# Mutating an antibody Fv against a cyanobacterial PIN domain protein

The target is a PIN domain-containing protein from Cyanobacteriota: MIGLDTNILVRYLTQDDEQQWQQAVALIKQNQPCFIANIVLCELVWVLKGGNYGFPKDEIINTLEAMLHSSAFEFENRSTVYQALKRYKQGSADFSDYLIGAIGHQGGCTQTVSFDRKLKNEKGFRCLE

The starting Fv has heavy (HC) and light (LC) chains, each numbered sequentially: VH: QVQLQESGPGLVKPSETLSLTCTVSGFSKKFRNWHWVRQAPGKGLEWLGVIRSRGKASYNTPFTSRLTISVDTSKNQFSLKLSSVTAADTAVYYCARQVVLVIVHWGQGTLVTVSS VL: EIVLTQSPDFQSVTPKEKVTITCRASQSVGEMLHWYQQKPDQSPKLLIKHRPLRISGIPSRFSGSGSGTDFTLTINSLEAEDAATYYCQQYVSVPRTFGQGTKLEIK

Structure prediction before any mutation:
Amino acid sequence: MIGLDTNILVRYLTQDDEQQWQQAVALIKQNQPCFIANIVLCELVWVLKGGNYGFPKDEIINTLEAMLHSSAFEFENRSTVYQALKRYKQGSADFSDYLIGAIGHQGGCTQTVSFDRKLKNEKGFRCLE
Amino acid sequence: QVQLQESGPGLVKPSETLSLTCTVSGFSKKFRNWHWVRQAPGKGLEWLGVIRSRGKASYNTPFTSRLTISVDTSKNQFSLKLSSVTAADTAVYYCARQVVLVIVHWGQGTLVTVSS
Amino acid sequence: EIVLTQSPDFQSVTPKEKVTITCRASQSVGEMLHWYQQKPDQSPKLLIKHRPLRISGIPSRFSGSGSGTDFTLTINSLEAEDAATYYCQQYVSVPRTFGQGTKLEIK
Repeated sequence: MIGLDTNILVRYLTQDDEQQWQQAVALIKQNQPCFIANIVLCELVWVLKGGNYGFPKDEIINTLEAMLHSSAFEFENRSTVYQALKRYKQGSADFSDYLIGAIGHQGGCTQTVSFDRKLKNEKGFRCLE
Repeated sequence: QVQLQESGPGLVKPSETLSLTCTVSGFSKKFRNWHWVRQAPGKGLEWLGVIRSRGKASYNTPFTSRLTISVDTSKNQFSLKLSSVTAADTAVYYCARQVVLVIVHWGQGTLVTVSS
Repeated sequence: EIVLTQSPDFQSVTPKEKVTITCRASQSVGEMLHWYQQKPDQSPKLLIKHRPLRISGIPSRFSGSGSGTDFTLTINSLEAEDAATYYCQQYVSVPRTFGQGTKLEIK
């Protein structure tokens, strides 16, 4: 089983470079399932939201759902990604914030503390002033 | 919502160049893959090509010698030029925007008739 | 080039019936098969992406299944508004290809 870097995923998902996209497709088809680290997933979301791609929230959600339902990918922890996505759909904070919270909870944390006011009403988070 | 609108002449003479423009509205971010797809009357969908936000285009094999797709990001427009047209190029032409792996947003389509 | 072959080309159906449309790829497309609906004089509309995922707002009577080379679109209780032509589409390689279409008409 091989792990995928963020750049491989970006080429695979966006198809913005035909040669690199075809290389990524071949790699993924030949090595299923491919491992997706939590860090890679967070970086992917940042890259897709960034000025180069400018994906709005609904397109980020669609991308993550497609990955979660694909047999091509083995996630570091699928249940934490699923829970983070569920909360991201309903909340206003960044996907990475919800993933941080989900990972912390699985690790035995009673809450996650943040300065991000978007988390102040989110269960499991404590927002500092 | 993202909206796409094709524009250009509805009638083109044989051997001339078919030229269409797609204007994109309701979307402020710049990256996307932009497609042209056509449909001859009573026939199925035929993918013509795509231009990527990095400016590189890919074309369906039969069209590589006569099709050019270009983008003007300052105007939120992309264009199709198809040279040396014949009656077989009579079709409804759609512009479309790709999201991730899927062509999602389609224009209304514009009929182009190739006739003398 | 990956050829997509749909079956049937045409079907006349009665409302409330279950309808099954198949799409066969000449090479494996993995899970990368999408379904479009096109009503007369309209542009295509995405129904199902990544073969099982319905697009938001698409009725639950539509479902997609399959992987590799064999895919199915199912309409479990056909409604009159479902009269349209349906296309499968692969997005794995260049050129990107559509199936030839399946036209559904209401009796």

All structures and binding effects here are computed predictions, not laboratory measurements.

## LC Gly30Leu

This mutation is predicted to strengthen binding, making the candidate the current lead. Glycine in CDR-L1 has no lasting target contact, whereas leucine rests against target Lys29, probably using the hydrocarbon stretch of that side chain.

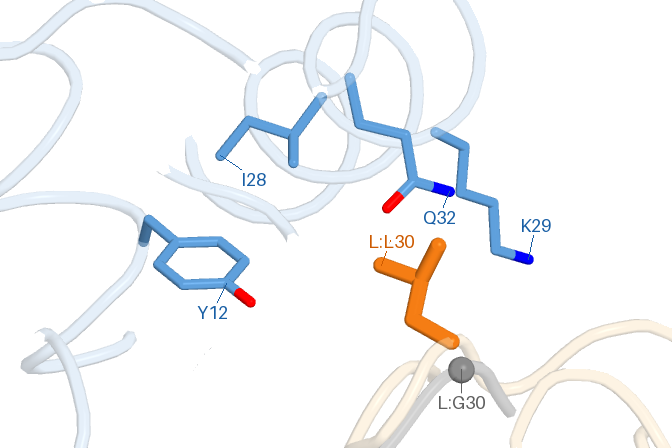
LC Gly30Leu, with the old residue gray, the new one orange, and target Tyr12, Lys29 and Gln32 blue. Here and below, any dashes link polar atoms that lie close in one sampled model; the text follows the consensus of the predictions, so the two can differ.

## HC Phe31Asp + LC Glu31Leu + LC Met32Trp + LC His50Val

The candidate is predicted to bind far worse and is dropped. HC Asp31 gives up phenylalanine's packing against target Thr14, Asp16 and Tyr53, while LC Leu31 loses the hydrogen bonds to target Ser70 and Ser71. The wider contacts of LC Trp32 apparently cannot compensate.

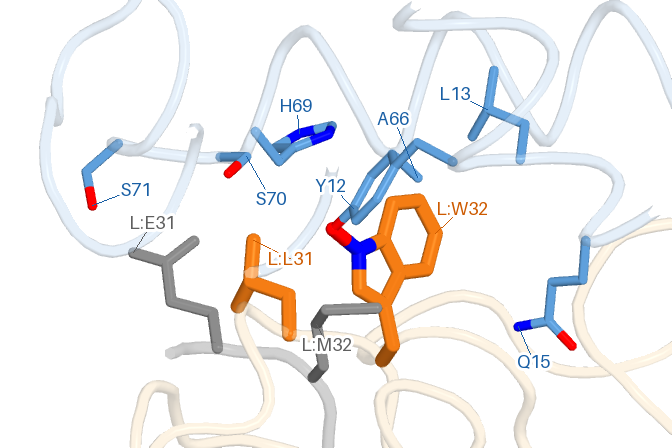
LC Glu31Leu + LC Met32Trp beside target Tyr12, Ser70 and Ser71.

## HC Phe31Lys + HC Leu101Gln + LC Glu31Asp

Together these are predicted to boost binding, and all three are kept. HC Lys31 preserves contact with target Tyr53 and adds a salt bridge to Asp16, suggesting that a long, positive side chain suits this spot. HC Gln101 hydrogen-bonds to the target's Tyr12 backbone, and the shorter LC Asp31 holds target Ser70 but releases Ser71.

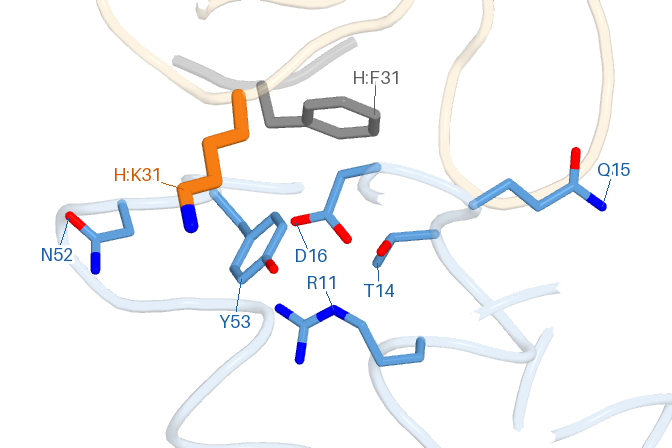
HC Phe31Lys near target Asp16, Asn52 and Tyr53.

## HC Arg32Ala + HC Asn33Arg + LC Ser28Lys + LC Asp31His

Binding is predicted to weaken sharply, so the current lead stands. In CDR-H1, HC Arg32 hydrogen-bonds to the backbone of target Tyr53 and Gly54 and lies against Phe55; alanine is too small to do either. LC His31 also abandons target Ser70 for Tyr12 and Phe73. Either change could contribute.

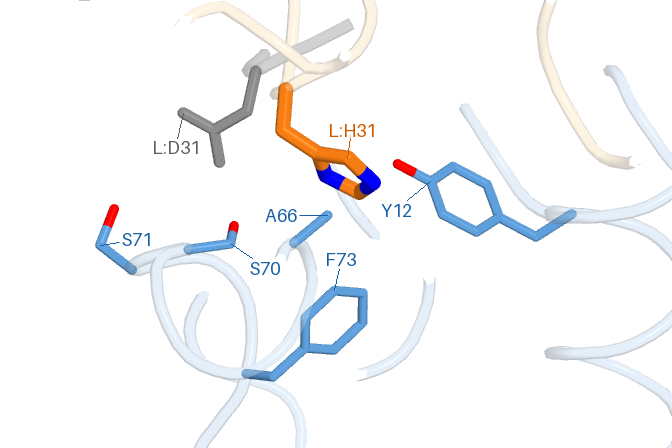
LC Asp31His with target Tyr12, Ser70 and Phe73.

## HC Arg52Lys + LC Leu53Ile + LC Ile55Ala

Predicted binding hardly changes, and the mutations are not retained. HC Lys52 keeps arginine's contacts with target Gln15 and Asp16 but lacks its salt bridge to Glu18, which therefore seems dispensable here. LC Ile53 loses target Ala66, and LC position 55 makes no stable contact either way.

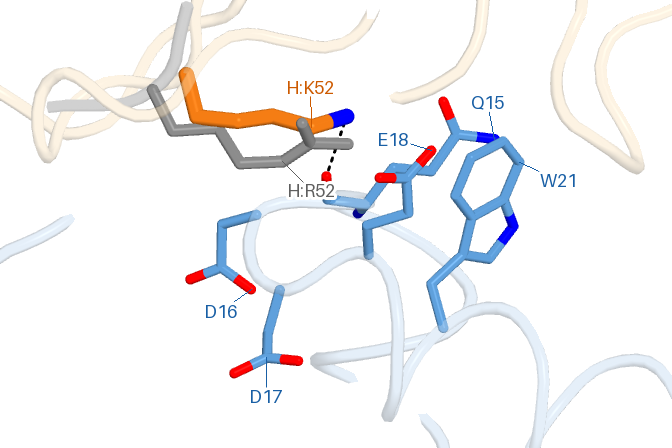
HC Arg52Lys beside target Gln15, Asp16 and Glu18.

## HC Arg52Asn + LC Lys49Leu + LC Tyr91Gly + LC Val94Ser

This candidate is predicted to bind more tightly and becomes the current lead. HC Asn52 exchanges arginine's contacts for a hydrogen bond to the target's Asp16 backbone. Target Glu18 loses that salt bridge but gains a hydrogen bond from LC Ser94, a plausible compensation. LC Gly91 still bonds to target Gln15, since that link uses the binder's backbone.

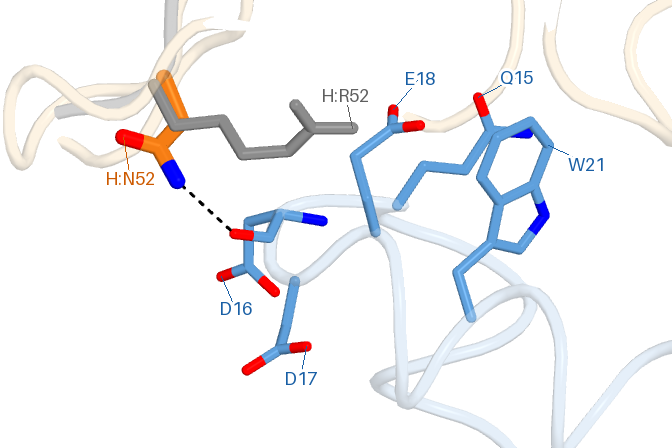
HC Arg52Asn near target Asp16 and Glu18.

## HC Lys30Glu + HC Asn52Asp + LC Leu30Gln + LC Asp31Thr

The set is predicted to diminish binding greatly and is discarded. HC Glu30 loses lysine's hydrogen bond to the target's Gly51 backbone, and HC Asp52 puts negative charge beside acidic target Asp16 and Glu18. LC Gln30 stops packing against target Tyr12 and Lys29, while LC Thr31 loses Ser70.

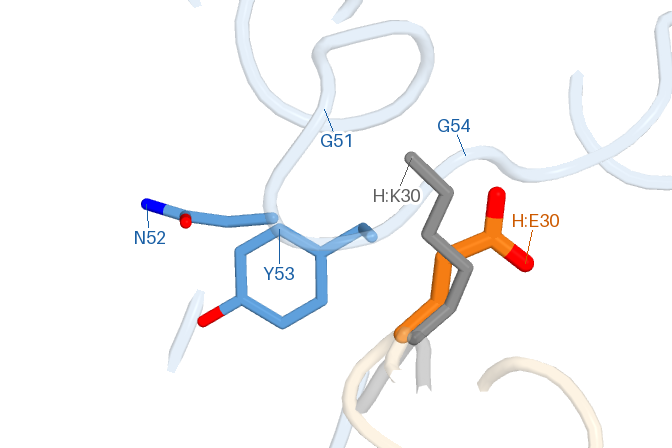
HC Lys30Glu with target Gly51, Tyr53 and Gly54.

## HC Arg32His + LC Gly91Ala + LC Ser93Lys + LC Ser94Ala

This combination is predicted to bind more weakly and is set aside. HC His32 keeps the backbone hydrogen bond to target Tyr53 but misses Gly54. LC Ala94 lacks the hydroxyl that bonded to target Glu18. These lost polar links may explain the decline.

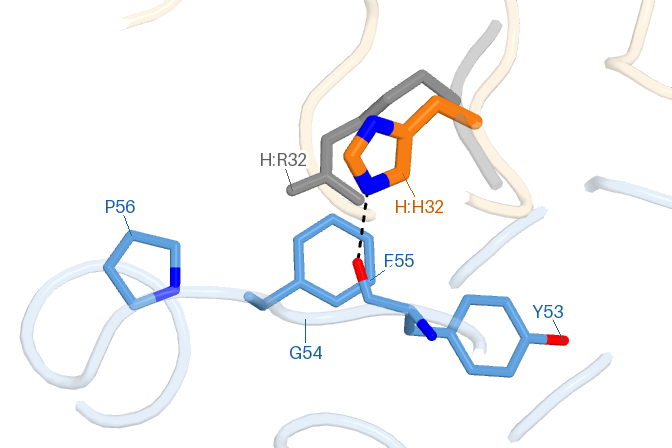
HC Arg32His beside target Tyr53, Gly54 and Phe55.

## HC Arg32Leu + HC Val100Ile + LC Asp31Thr + LC Arg96Lys

Far weaker binding is predicted, leaving the current lead in place. The HC Leu32 side chain cannot donate hydrogen bonds to target Tyr53 and Gly54. LC Thr31 only grazes target Ser70, and LC Lys96 loses the salt bridge to Glu18. HC Ile100 gains target Asn62 and Thr63 but leaves Leu13.

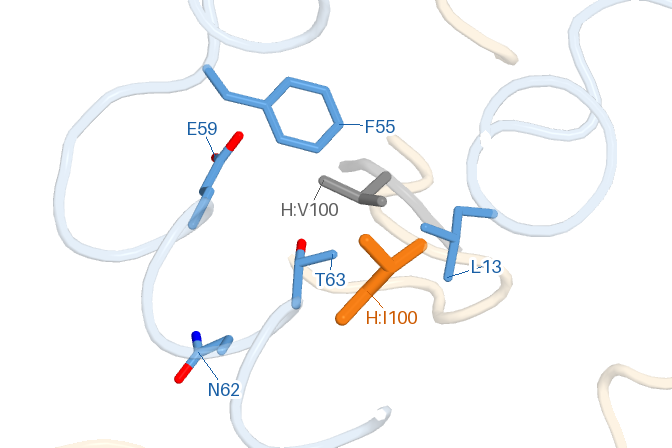
HC Val100Ile among target Leu13, Phe55, Asn62 and Thr63.

## LC Ser28Phe + LC Arg51His + LC Gly91Ser + LC Ser93Lys

The candidate is predicted to bind about as well as the current lead, which stays. LC positions 28 and 91 hydrogen-bond through their backbones, which may be why these swaps are tolerated. Extra packing of LC Phe28 against target Lys29 brings no evident net gain.

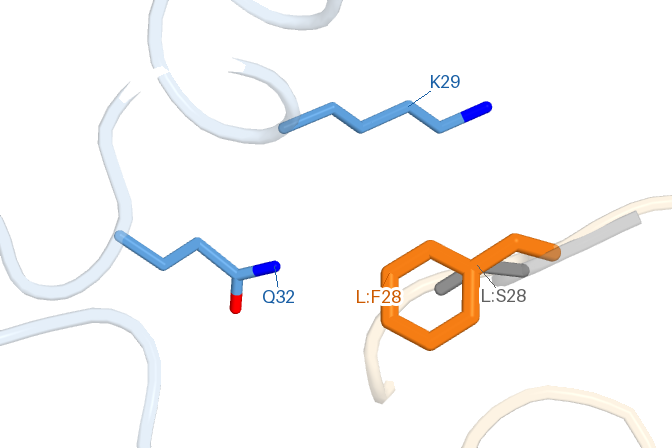
LC Ser28Phe near target Lys29 and Gln32.

## HC Lys56Glu

This charge reversal leaves predicted binding essentially unchanged and is not adopted. Neither side chain makes a lasting target contact from this CDR-H2 position.

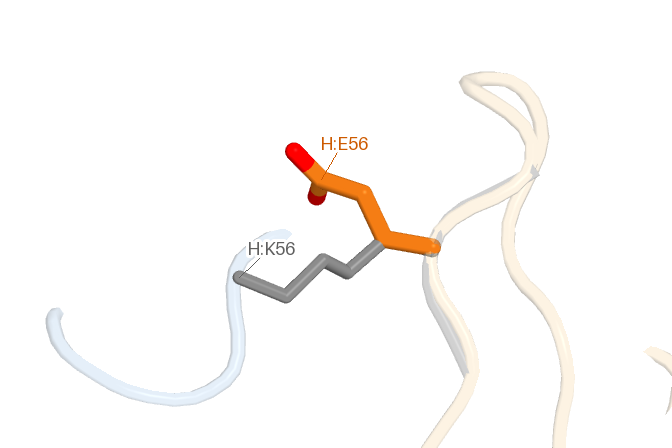
HC Lys56Glu, with no target residue close enough to draw.

## LC Leu53Ile

Predicted binding is again about level, so leucine stays. Both isomers lie against target Glu65 and Ala66, and this helical surface seems indifferent to where the side chain branches.

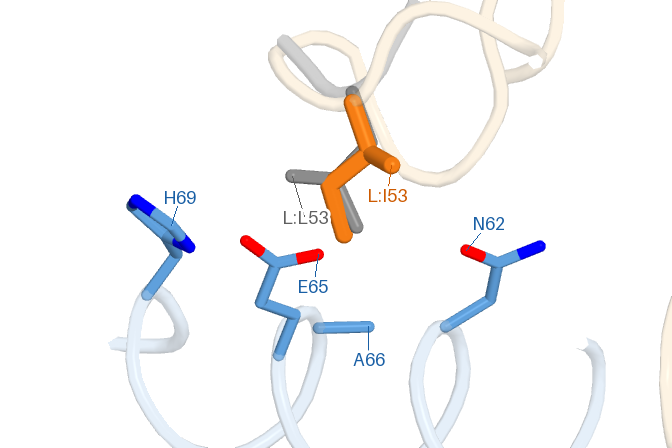
LC Leu53Ile beside target Glu65 and Ala66.

## HC Arg54Thr + HC Gln98Leu + HC Val99Leu

These mutations are predicted to weaken binding and are dropped. HC Thr54 loses arginine's salt bridge to target Asp17 and its bond to the Asp16 backbone. Nonpolar HC Leu98 forfeits hydrogen bonds to target Thr14 and Gln15, while HC Leu99 touches Phe55 and Glu59 as valine does.

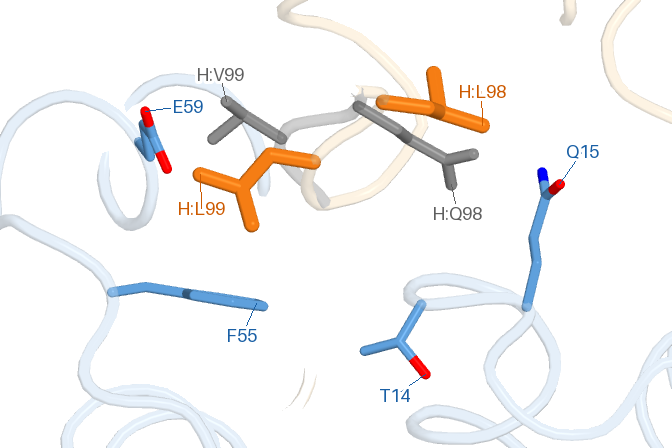
HC Gln98Leu + HC Val99Leu with target Thr14, Gln15, Phe55 and Glu59.

## HC Asn52Lys + HC Arg54Thr + HC Ser58Val + HC Val99Leu

This candidate is predicted to bind better and takes over as the current lead. HC Lys52 bonds to the target's Gln15 backbone and, in this setting, forms a salt bridge with Glu18. HC Thr54 and HC Val58 lie against target Asp16 and Glu18, respectively, and HC Ser53 gains a hydrogen bond to Asp16. Because the previous candidate shares HC Arg54Thr + HC Val99Leu, HC Gln98Leu is the likeliest cause of its decline, although it is never tested alone.

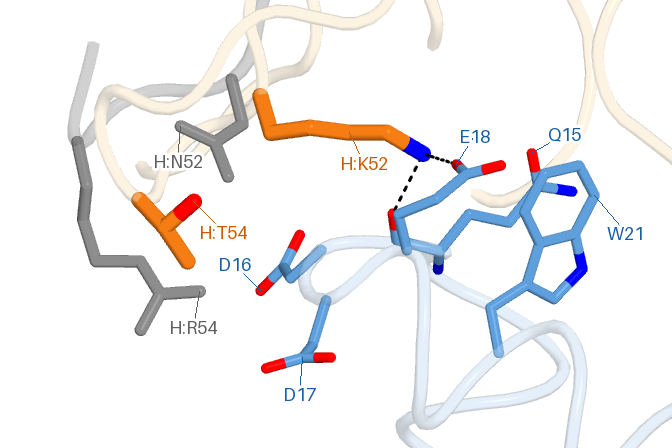
HC Asn52Lys + HC Arg54Thr near target Gln15, Asp16 and Glu18.

## HC Leu99Tyr + HC Gln101Tyr + LC Leu30Tyr + LC Gly91Leu

The four larger side chains are predicted to diminish binding severely, and none is kept. HC Tyr99 loses target Phe55 and LC Tyr30 loses target Tyr12, although HC Tyr101 gains Thr63 and Ala66. CDR-H2 contacts with target Asp16 are also lost, so the added bulk may shift the whole fit.

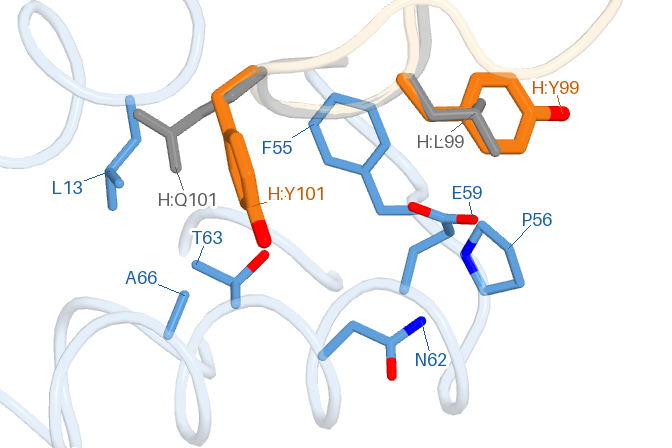
HC Leu99Tyr + HC Gln101Tyr among target Leu13, Phe55, Glu59 and Thr63.

## HC Lys56Glu + LC Leu53Ile + LC Arg96Leu

Little change in binding is predicted, and the current lead remains. LC Leu96 loses the hydrogen bond to target Gln15. HC Glu56 bonds to the target's Glu18 backbone but approaches the like-charged Asp17, and LC Ile53 adds contact with target Asn62. Gains and losses may cancel.

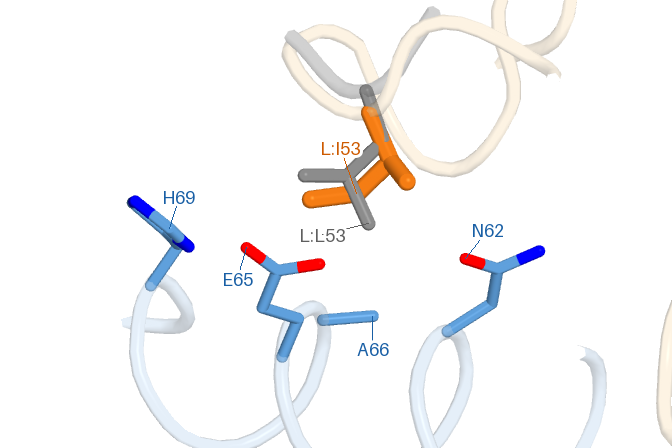
LC Leu53Ile with target Asn62, Glu65 and Ala66.

## HC Lys52Ser + HC Val58Leu + HC Val100Glu + LC Asp31Glu

This candidate is predicted to bind much more weakly and is rejected. HC Ser52 loses all of lysine's contacts. HC Glu100 leaves target Leu13 and brings a carboxylate close to Glu59, where repulsion is likely. Renewed hydrogen bonds from LC Glu31 to target Ser71 do not rescue the set.

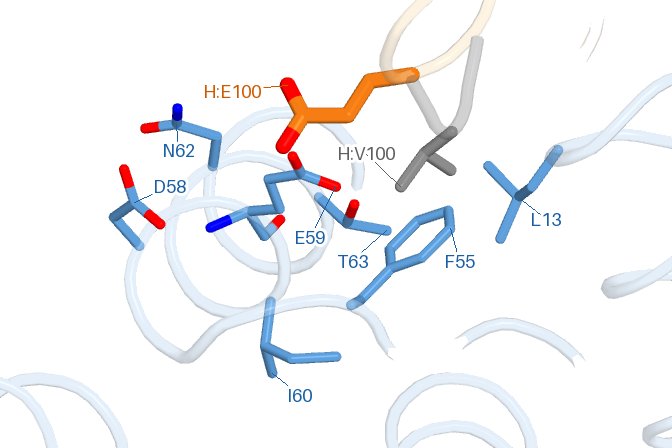
HC Val100Glu near target Leu13, Phe55 and Glu59.

## The final design and what the target favors

The best design comes from HC Asn52Lys + HC Arg54Thr + HC Ser58Val + HC Val99Leu and is predicted to bind far better than the starting Fv. It also carries HC Lys31, HC Gln101, LC Leu30, LC Asp31, LC Leu49, LC Gly91 and LC Ser94 from earlier leads.

Its sequence is: VH: QVQLQESGPGLVKPSETLSLTCTVSGFSKKKRNWHWVRQAPGKGLEWLGVIKSTGKAVYNTPFTSRLTISVDTSKNQFSLKLSSVTAADTAVYYCARQLVQVIVHWGQGTLVTVSS VL: EIVLTQSPDFQSVTPKEKVTITCRASQSVLDMLHWYQQKPDQSPKLLILHRPLRISGIPSRFSGSGSGTDFTLTINSLEAEDAATYYCQQGVSSPRTFGQGTKLEIK

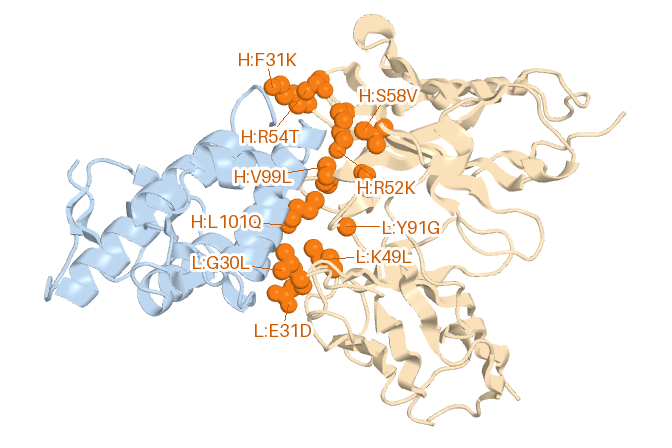
The final complex, with the target pale blue, the binder pale orange, and side chains that differ from the start as orange spheres.

Along the target's loops, the predictions favor hydrogen-bond donors. Long, basic HC Lys30, HC Lys31 and HC Arg32 engage target Gly51 through Phe55. HC Asn33 and HC Gln98 bond to the target's Thr14 backbone, while HC Lys52, HC Ser53 and LC Ser94 meet acidic Asp16 and Glu18. Elsewhere, the short carboxylate of LC Asp31 suits target Ser70.

For packing, they favor medium-sized aliphatic side chains: HC Leu99 and HC Val100 at target Phe55, and LC Leu30 at target Tyr12 and Lys29. Only the benefit of LC Leu30 is isolated; the other preferences are inferred from contacts and combined mutations.

The predictions argue against replacing HC Arg32 or LC Asp31, removing the amide of HC Gln98, placing acids at HC positions 30, 31, 52 or 100, and crowding the interface with several aromatic rings at once.